The target is a carrier domain-containing protein from Polyangiaceae, possibly a single domain of it: MSTATTESTIRKFLVTSFGYRGATEDLGADVHLLDQGILDSTAVLEIVSYLESDLGIQVADEEMVPENFGSIARLTAYVENKKNGAS

The starting design is a 91-residue minibinder: SPLEKFVRRVARVFKRFELEKIKRLNPEELEAFIRESVEKIARRLGITDRELLYRIVKGILVRLKRESESIEVSDESVRRIAREVAEALRQ

Predicted complex (target, then binder):
Amino acid sequence: MSTATTESTIRKFLVTSFGYRGATEDLGADVHLLDQGILDSTAVLEIVSYLESDLGIQVADEEMVPENFGSIARLTAYVENKKNGAS
Amino acid sequence: SPLEKFVRRVARVFKRFELEKIKRLNPEELEAFIRESVEKIARRLGITDRELLYRIVKGILVRLKRESESIEVSDESVRRIAREVAEALRQ
Repeated sequence: MSTATTESTIRKFLVTSFGYRGATEDLGADVHLLDQGILDSTAVLEIVSYLESDLGIQVADEEMVPENFGSIARLTAYVENKKNGAS
Repeated sequence: SPLEKFVRRVARVFKRFELEKIKRLNPEELEAFIRESVEKIARRLGITDRELLYRIVKGILVRLKRESESIEVSDESVRRIAREVAEALRQ
């Protein structure tokens, strides 16, 4: 799955989680989702569940950090890194 | 245990993303935050047993706030809090 496809997959999931009525491209990939109040912290639990159940990615407890989950860009990079097996 | 793992993940989320807010909440604000969090988590994860979830979230947040007043909350603190909450649920 390409990085652009991964980003699109993540955006679609987040729109579903938000109940979002607008266009998904309104969310810049680098926007800090939690700092801007776009997601609350409980969304992290839903994201982890989605990654593990739907994408088959195992998420370690210590990886549940804003550096990995705080924006669309960070989450996309996290998913790509996990799929490629990079440490 | 699967229950303790879930409690630990919830505790880690609150510690990593909400601790500064939690530290500032008075008791009434904390209770409101607990109930709000229960509803959000329940909806997001499809959990129907809201009473159990309330006990989990309350157990976590009360302990996080108390610990933050006396020590720096660490990964060890999160693991200990998760064990204590999971143990209390079994009693």

The site is a nonpolar patch, formed by target Leu34, Val44, Leu45, Met64, Val65 and Pro66, alongside the hydroxyls of Ser41 and Thr42 and the acids Asp40, Glu46, Glu52 and Asp61. The binder's first helix lays Val10, Val13 and Phe17 on the patch, while its Arg8, Arg9 and Arg12 meet target Asp61. Its second helix brings Lys40, Ile41, Arg44 and Leu45 to the target's stretch from Asp40 to Glu46. Both chains have a Leu45, and the two touch.

Every structure and binding outcome here is computed, and nothing is measured. Each variant makes changes to the incumbent, the best binder so far, and is compared with it.

Q: Should Ser1Pro + Lys40Arg be avoided?

A: Not necessarily; the pair is predicted to be neutral, and the starting design stays. Binder position 1 has no steady contact with the target either way. In helix 2, Lys40 forms a salt bridge with target Asp40 and rests on Thr42, whereas arginine only grazes them, which suggests that this bridge is dispensable.

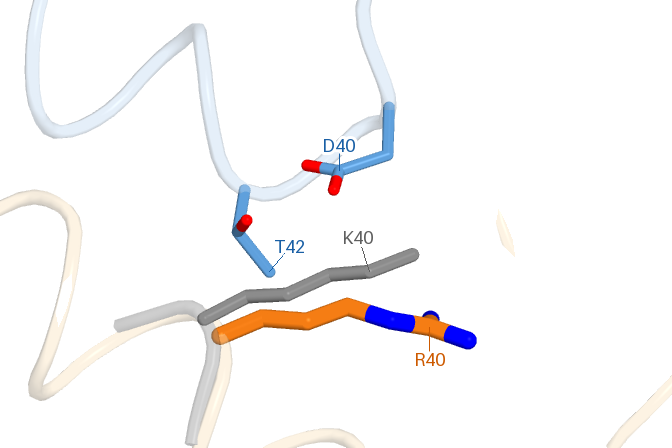
Lys40Arg beside target Asp40 and Thr42, with the old side chain gray, the new one orange and target residues blue. Each close-up shows one of several predicted models, with close polar atoms joined by dashes; the text counts only contacts that most of the models share.

Q: Is Arg12Gln + Val13Phe + Leu45Met an upgrade?

A: No, it is a large predicted downgrade. Binder Gln12 gives up arginine's hydrogen bond to the backbone of target Asp61. Binder Phe13 touches target Thr42 in place of Leu45, and the methionine also leaves that leucine, barely reaching Glu46. Binder Arg44 loses its hydrogen bond to target Thr42 too, so the bulky ring may be shifting the fit, though any of the changes could be responsible.

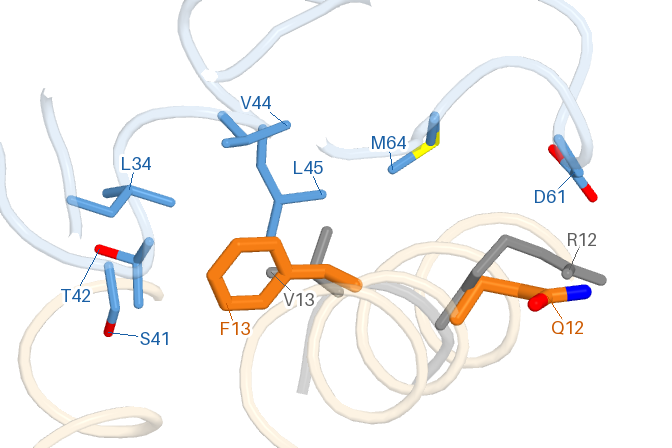
Val13Phe + Arg12Gln, with target residues including Ser41, Thr42, Val44, Leu45 and Asp61.

Q: Would the Arg9Met + Leu45Glu variant bind more weakly than the incumbent, or more strongly?

A: Far more weakly, by prediction. Binder Arg9 forms salt bridges with target Glu52 and Asp61 and a hydrogen bond to the Val59 backbone. Methionine lies against target Leu45 and Met64 but supplies none of those polar links. Binder Glu45 has no steady contact, plausibly because an acid suits neither the target's nonpolar Leu45 nor its negative Glu46.

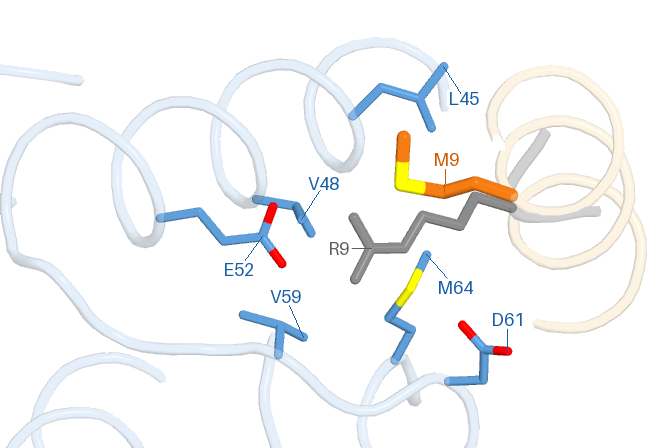
Arg9Met, with target residues including Leu45, Glu52, Val59, Asp61 and Met64.

Q: Is the Val13Ala + Arg16Val variant a weaker or stronger partner for the target?

A: Stronger, the prediction suggests, and it becomes the incumbent. In helix 1, Ala13 still touches target Ser41 and Leu45 but releases Val44, while Val16 meets target Pro66 where arginine met Val65. Their neighbours gain: binder Phe14 reaches target Ser41, and binder Phe17 adds target Leu39 and Met64. Smaller side chains may let the helix settle more snugly, although neither change can claim the credit alone.

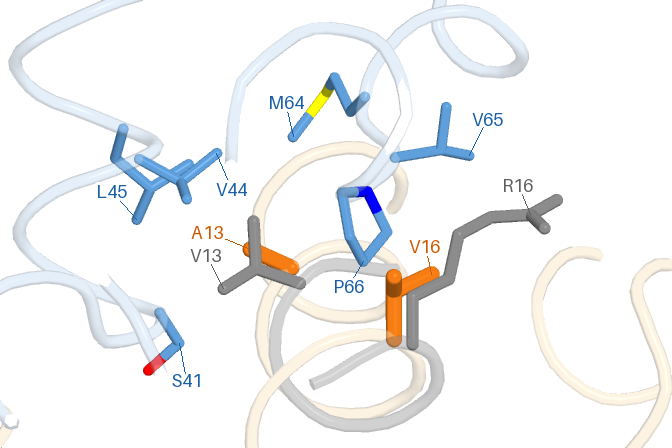
Val13Ala + Arg16Val, with target Ser41, Val44, Leu45, Met64, Val65 and Pro66.

Q: Should Phe14Tyr + Leu45Arg be avoided?

A: Yes, predicted binding drops. Binder Phe14 sits against target Ser41, but tyrosine only skims Ser41 and Thr42. In helix 2, arginine trades leucine's packing against target Leu45 and Glu46 for glancing contact with those residues and Ser49. No salt bridge to Glu46 appears, so a nearby acid seems insufficient reason to replace a nonpolar contact with a positive charge.

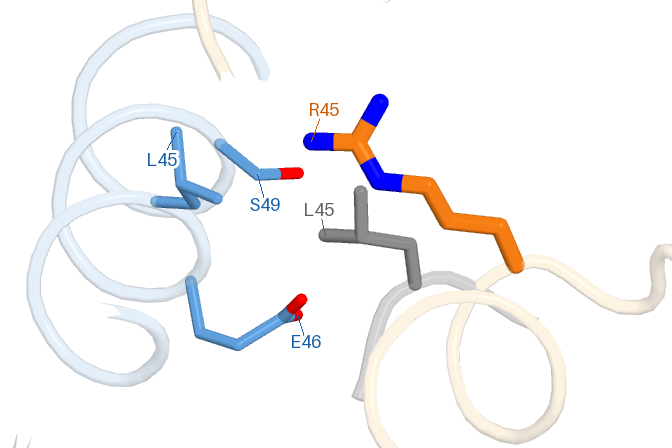
Binder Leu45Arg, with target Leu45, Glu46 and Ser49.

Q: Is Arg9Tyr + Leu45Lys an upgrade?

A: No, the computed result is a steep downgrade. Binder Tyr9 looks well connected, touching target Val48, Asp61 and Met64 and hydrogen bonding to the backbone at Val59 and Asp61. Being neutral, however, it forfeits the salt bridges. Binder Lys45 bonds to target Ser49 but abandons leucine's packing. The new hydrogen bonds apparently cannot repay the combined losses.

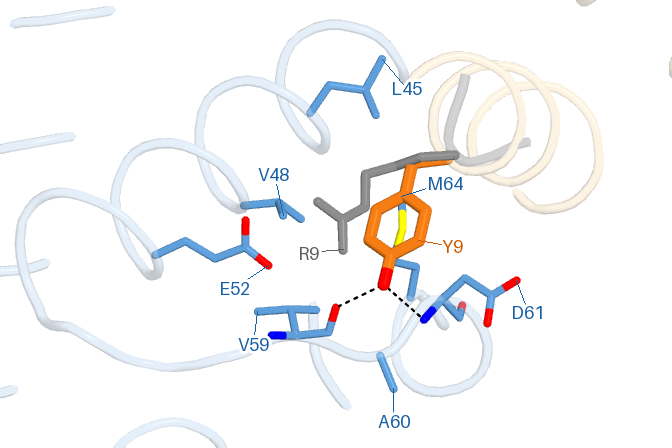
Arg9Tyr, with target residues including Val48, Glu52, Val59, Asp61 and Met64.

Q: Would the Ala13Asn + Arg44Glu + Leu45Lys variant bind more weakly than the incumbent, or more strongly?

A: It is expected to bind much more weakly. Binder Asn13 adds a hydrogen bond to the target's Ser41 backbone, but helix 2 loses much of its hold. Its Arg44 lies across target Phe18, Thr42, Ala43 and Glu46, hydrogen bonding to Thr42 and pairing with Glu46. Glutamate hardly touches Glu46, which probably repels it, and binder Lys45 merely brushes target Ser49.

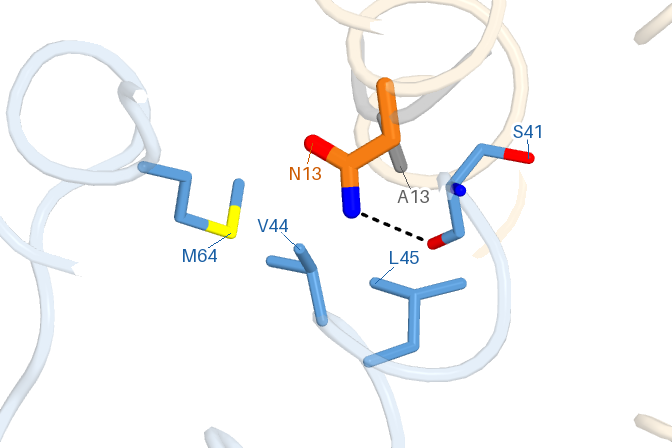
Ala13Asn, with target Ser41, Val44, Leu45 and Met64.

Q: Is the Val10Trp + Phe17Asn + Glu18His variant a weaker or stronger partner?

A: Far weaker, as modelled. The binder cannot be placed reliably, so only the old contacts guide us. Binder Val10 touches target Leu45, Phe17 covers target Leu39, Val44, Met64, Val65 and Pro66, and Glu18 hydrogen bonds to target Ser41. A small, polar asparagine is unlikely to replace that ring, and tryptophan may crowd the interface, but their effects cannot be separated from histidine's.

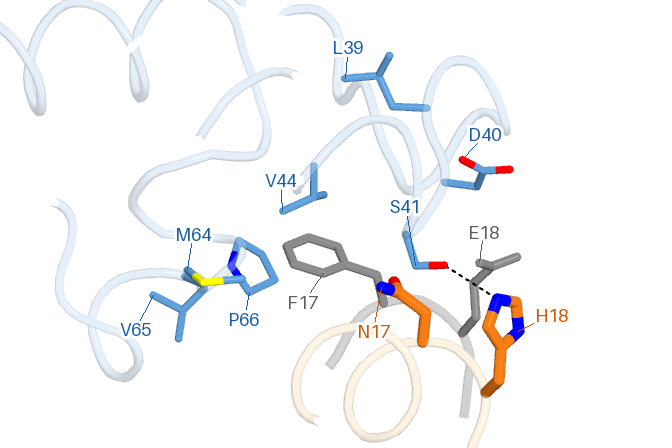
Phe17Asn + Glu18His, with target residues including Leu39, Ser41, Val44, Met64 and Pro66.

Q: Should Ala13Val + Val16Leu + Ile41Tyr be avoided?

A: Yes, computed binding falls. Every side chain grows: binder Val13 regains target Val44, Tyr41 adds a hydrogen bond to target Ser41, and Leu16 slips off target Pro66. Meanwhile binder Phe17 loses target Met64 and Val65, and binder Val10 loses target Leu45. The extra bulk seems to buy local contacts at the expense of packing elsewhere.

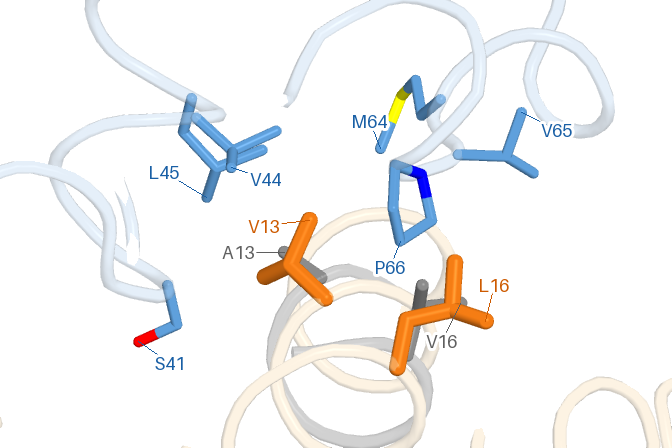
Ala13Val + Val16Leu, with target Ser41, Val44, Leu45, Met64, Val65 and Pro66.

Q: Is Leu3Glu + Val10Ala + Lys58Leu an upgrade?

A: Yes, a predicted upgrade, and these changes join Ala13 and Val16 in the new incumbent. Binder Ala10 retains only a trace of valine's contact with target Leu45, but binder Phe6, a helical turn away, now rests on that leucine. Alanine may make room for the ring. Positions 3 in helix 1 and 58 in helix 3 have no steady target contact before or after, though they could contribute through the binder's fold.

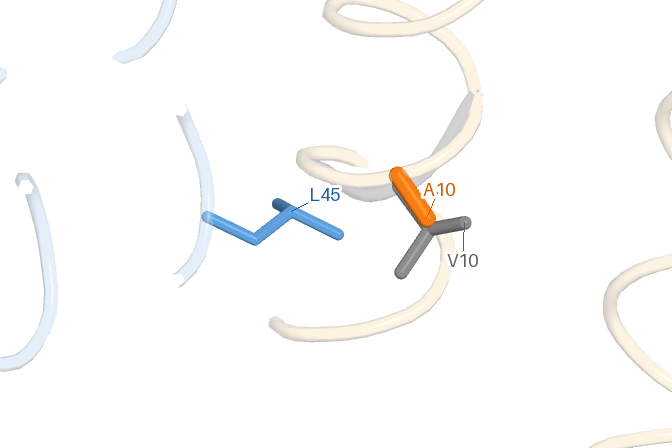
Val10Ala beside target Leu45.

Q: Would the Lys5Asn + Ala13His + Glu18Ser variant bind more weakly than the incumbent, or more strongly?

A: Much more weakly, the prediction says. Binder His13 gains a hydrogen bond to the backbone of target Ser41. Binder Ser18 still bonds to that serine but lacks glutamate's backbone bond and packing, and Asn5 drops a faint contact with target Glu52. Binder Phe6, Phe14 and Phe17 lose target Leu45, Ser41 and Leu39 respectively, as might happen if histidine props the helix away.

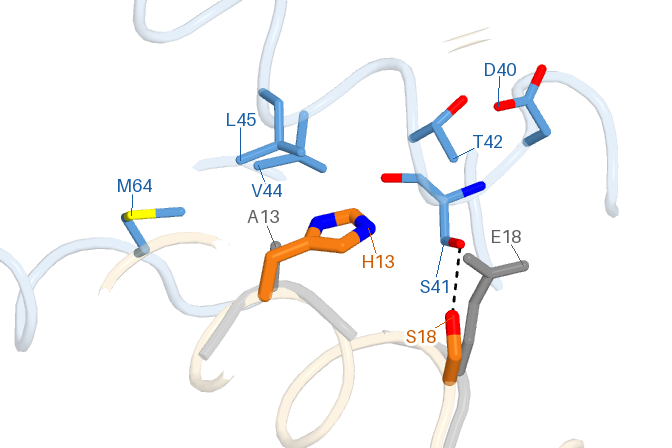
Ala13His + Glu18Ser, with target residues including Asp40, Ser41, Thr42 and Leu45.

Q: Is the Ser37Thr + Glu69Gly + Val78Ala variant a weaker or stronger partner?

A: Weaker, it appears from the prediction, and the changed residues' own contacts do not explain it. Binder position 37 grazes target Thr42 either way, while positions 69 and 78, in helices 3 and 4, make no steady contact. Glycine and alanine might loosen the fold, which would fit binder Phe6 and Ile41 both coming off target Leu45.

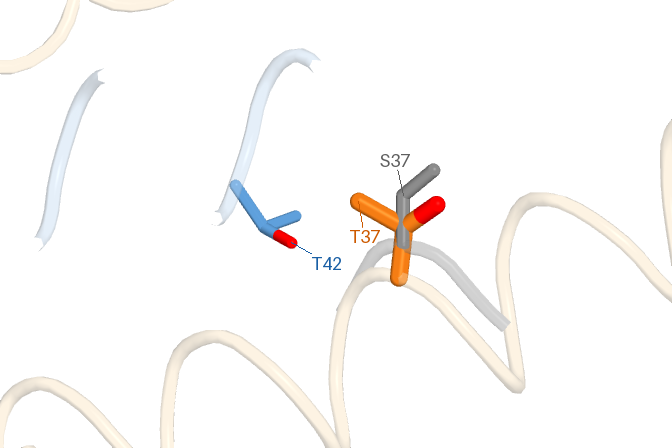
Ser37Thr beside target Thr42.

Q: Should Phe6Tyr + Glu18Asp + Ile41Leu be avoided?

A: Yes, modelled binding declines, conservative as the changes look. Binder Tyr6 scarcely reaches target Leu45. The shorter Asp18 keeps the hydrogen bonds to target Ser41 but loses the packing against Asp40 and Ser41, while binder Leu41 keeps isoleucine's partners. The binder's backbone gains hydrogen bonds to target Ser41, yet its Val16 leaves target Pro66 and its Phe17 leaves target Leu34. Again, lost packing may outweigh added bonds.

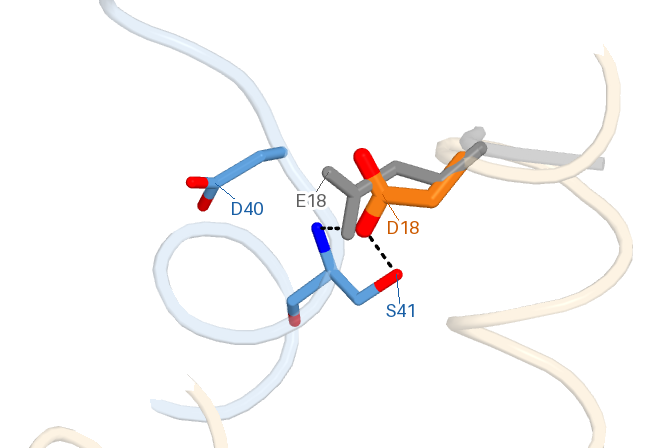
Glu18Asp beside target Asp40 and Ser41.

Q: Is Glu18Ala + Lys40Tyr an upgrade?

A: No, a downgrade is predicted. Binder Ala18 cannot make glutamate's hydrogen bonds to target Ser41. Binder Tyr40 swaps the salt bridge with target Asp40 for a hydrogen bond to Glu46, lying on Thr42 and Ala43. Binder Arg44 loses its hold on those same target residues, Thr42 and Ala43, so tyrosine may be competing with its own neighbour.

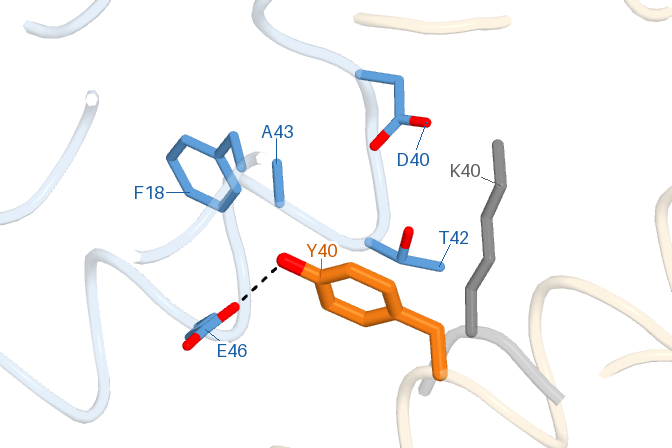
Lys40Tyr, with target Phe18, Asp40, Thr42, Ala43 and Glu46.

Q: Would the Arg24Lys + Asn26Ser + Arg50Lys variant bind more weakly than the incumbent, or more strongly?

A: Probably neither; they are predicted to be roughly equal, and the incumbent stays. These binder positions, in helix 1, a loop and helix 3, keep their general chemistry and have no steady target contact. Binder Val16 loses target Pro66 without evident cost, suggesting that this contact alone matters little.

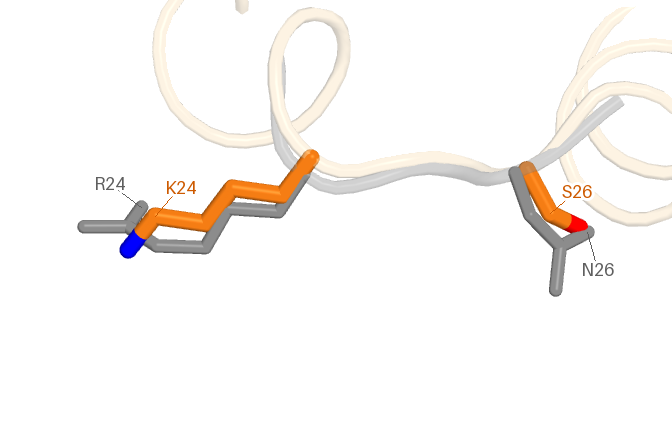
Arg24Lys + Asn26Ser, with no target residue near enough to be drawn.

Q: Is the Ala13Pro + Phe17Leu + Arg44Lys variant a weaker or stronger partner?

A: Far weaker, by computation, with no trustworthy placement from which to read new contacts. Proline may distort helix 1 where alanine meets target Ser41 and Leu45. Leucine offers less surface than binder Phe17 spreads over the nonpolar patch, and lysine may fail to engage target Thr42 and Glu46 together as arginine does.

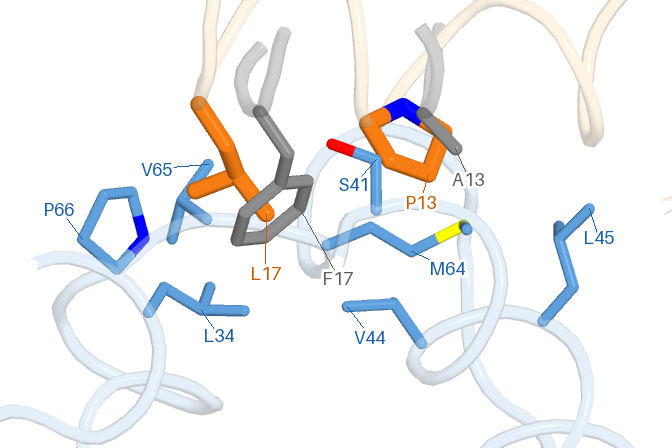
Phe17Leu + Ala13Pro, with target residues including Leu34, Ser41, Val44, Leu45 and Met64.

The best design overall carries Leu3Glu + Val10Ala + Val13Ala + Arg16Val + Lys58Leu. It is predicted to bind far better than the start, with a confidently modelled interface.

Its sequence is: SPEEKFVRRAARAFKVFELEKIKRLNPEELEAFIRESVEKIARRLGITDRELLYRIVLGILVRLKRESESIEVSDESVRRIAREVAEALRQ

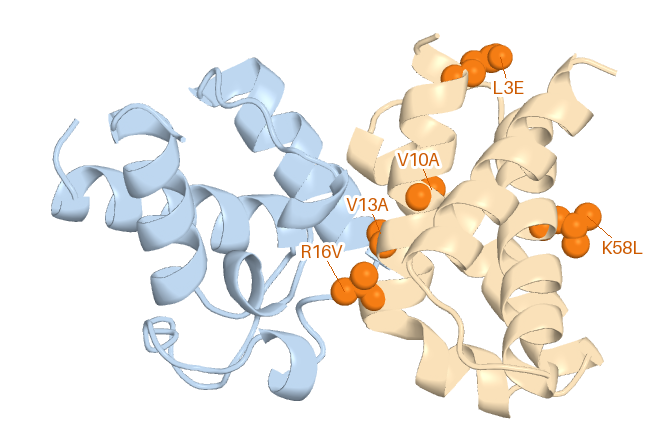
The final complex, with the target pale blue, the binder pale orange and the side chains that differ from the start as orange spheres.

Since every variant combines changes, the lessons for single positions are inferences. The predictions favor a first helix that sets Phe17 on the target's nonpolar patch, Phe6 on target Leu45 and Phe14 on target Ser41, with small residues among them: alanine at binder positions 10 and 13, and valine at 16. On the second helix they favor nonpolar Ile41 and Leu45 against the target's Leu45.

Around that core, they favor arginines facing acids: binder Arg9 with target Glu52 and Asp61, binder Arg8 and Arg12 with target Asp61, and binder Arg44 with target Glu46 and nearby Thr42. Binder Glu18 is favored for its hydrogen bonds and packing at target Ser41, despite the like charge of target Asp40.

They disfavor variants with bulk or proline at binder position 13, a charge or methionine at 45, or a replacement for Arg9, Phe17, Glu18 or Arg44. Above all, they disfavor winning a new hydrogen bond at the price of close packing or the arginine salt bridges.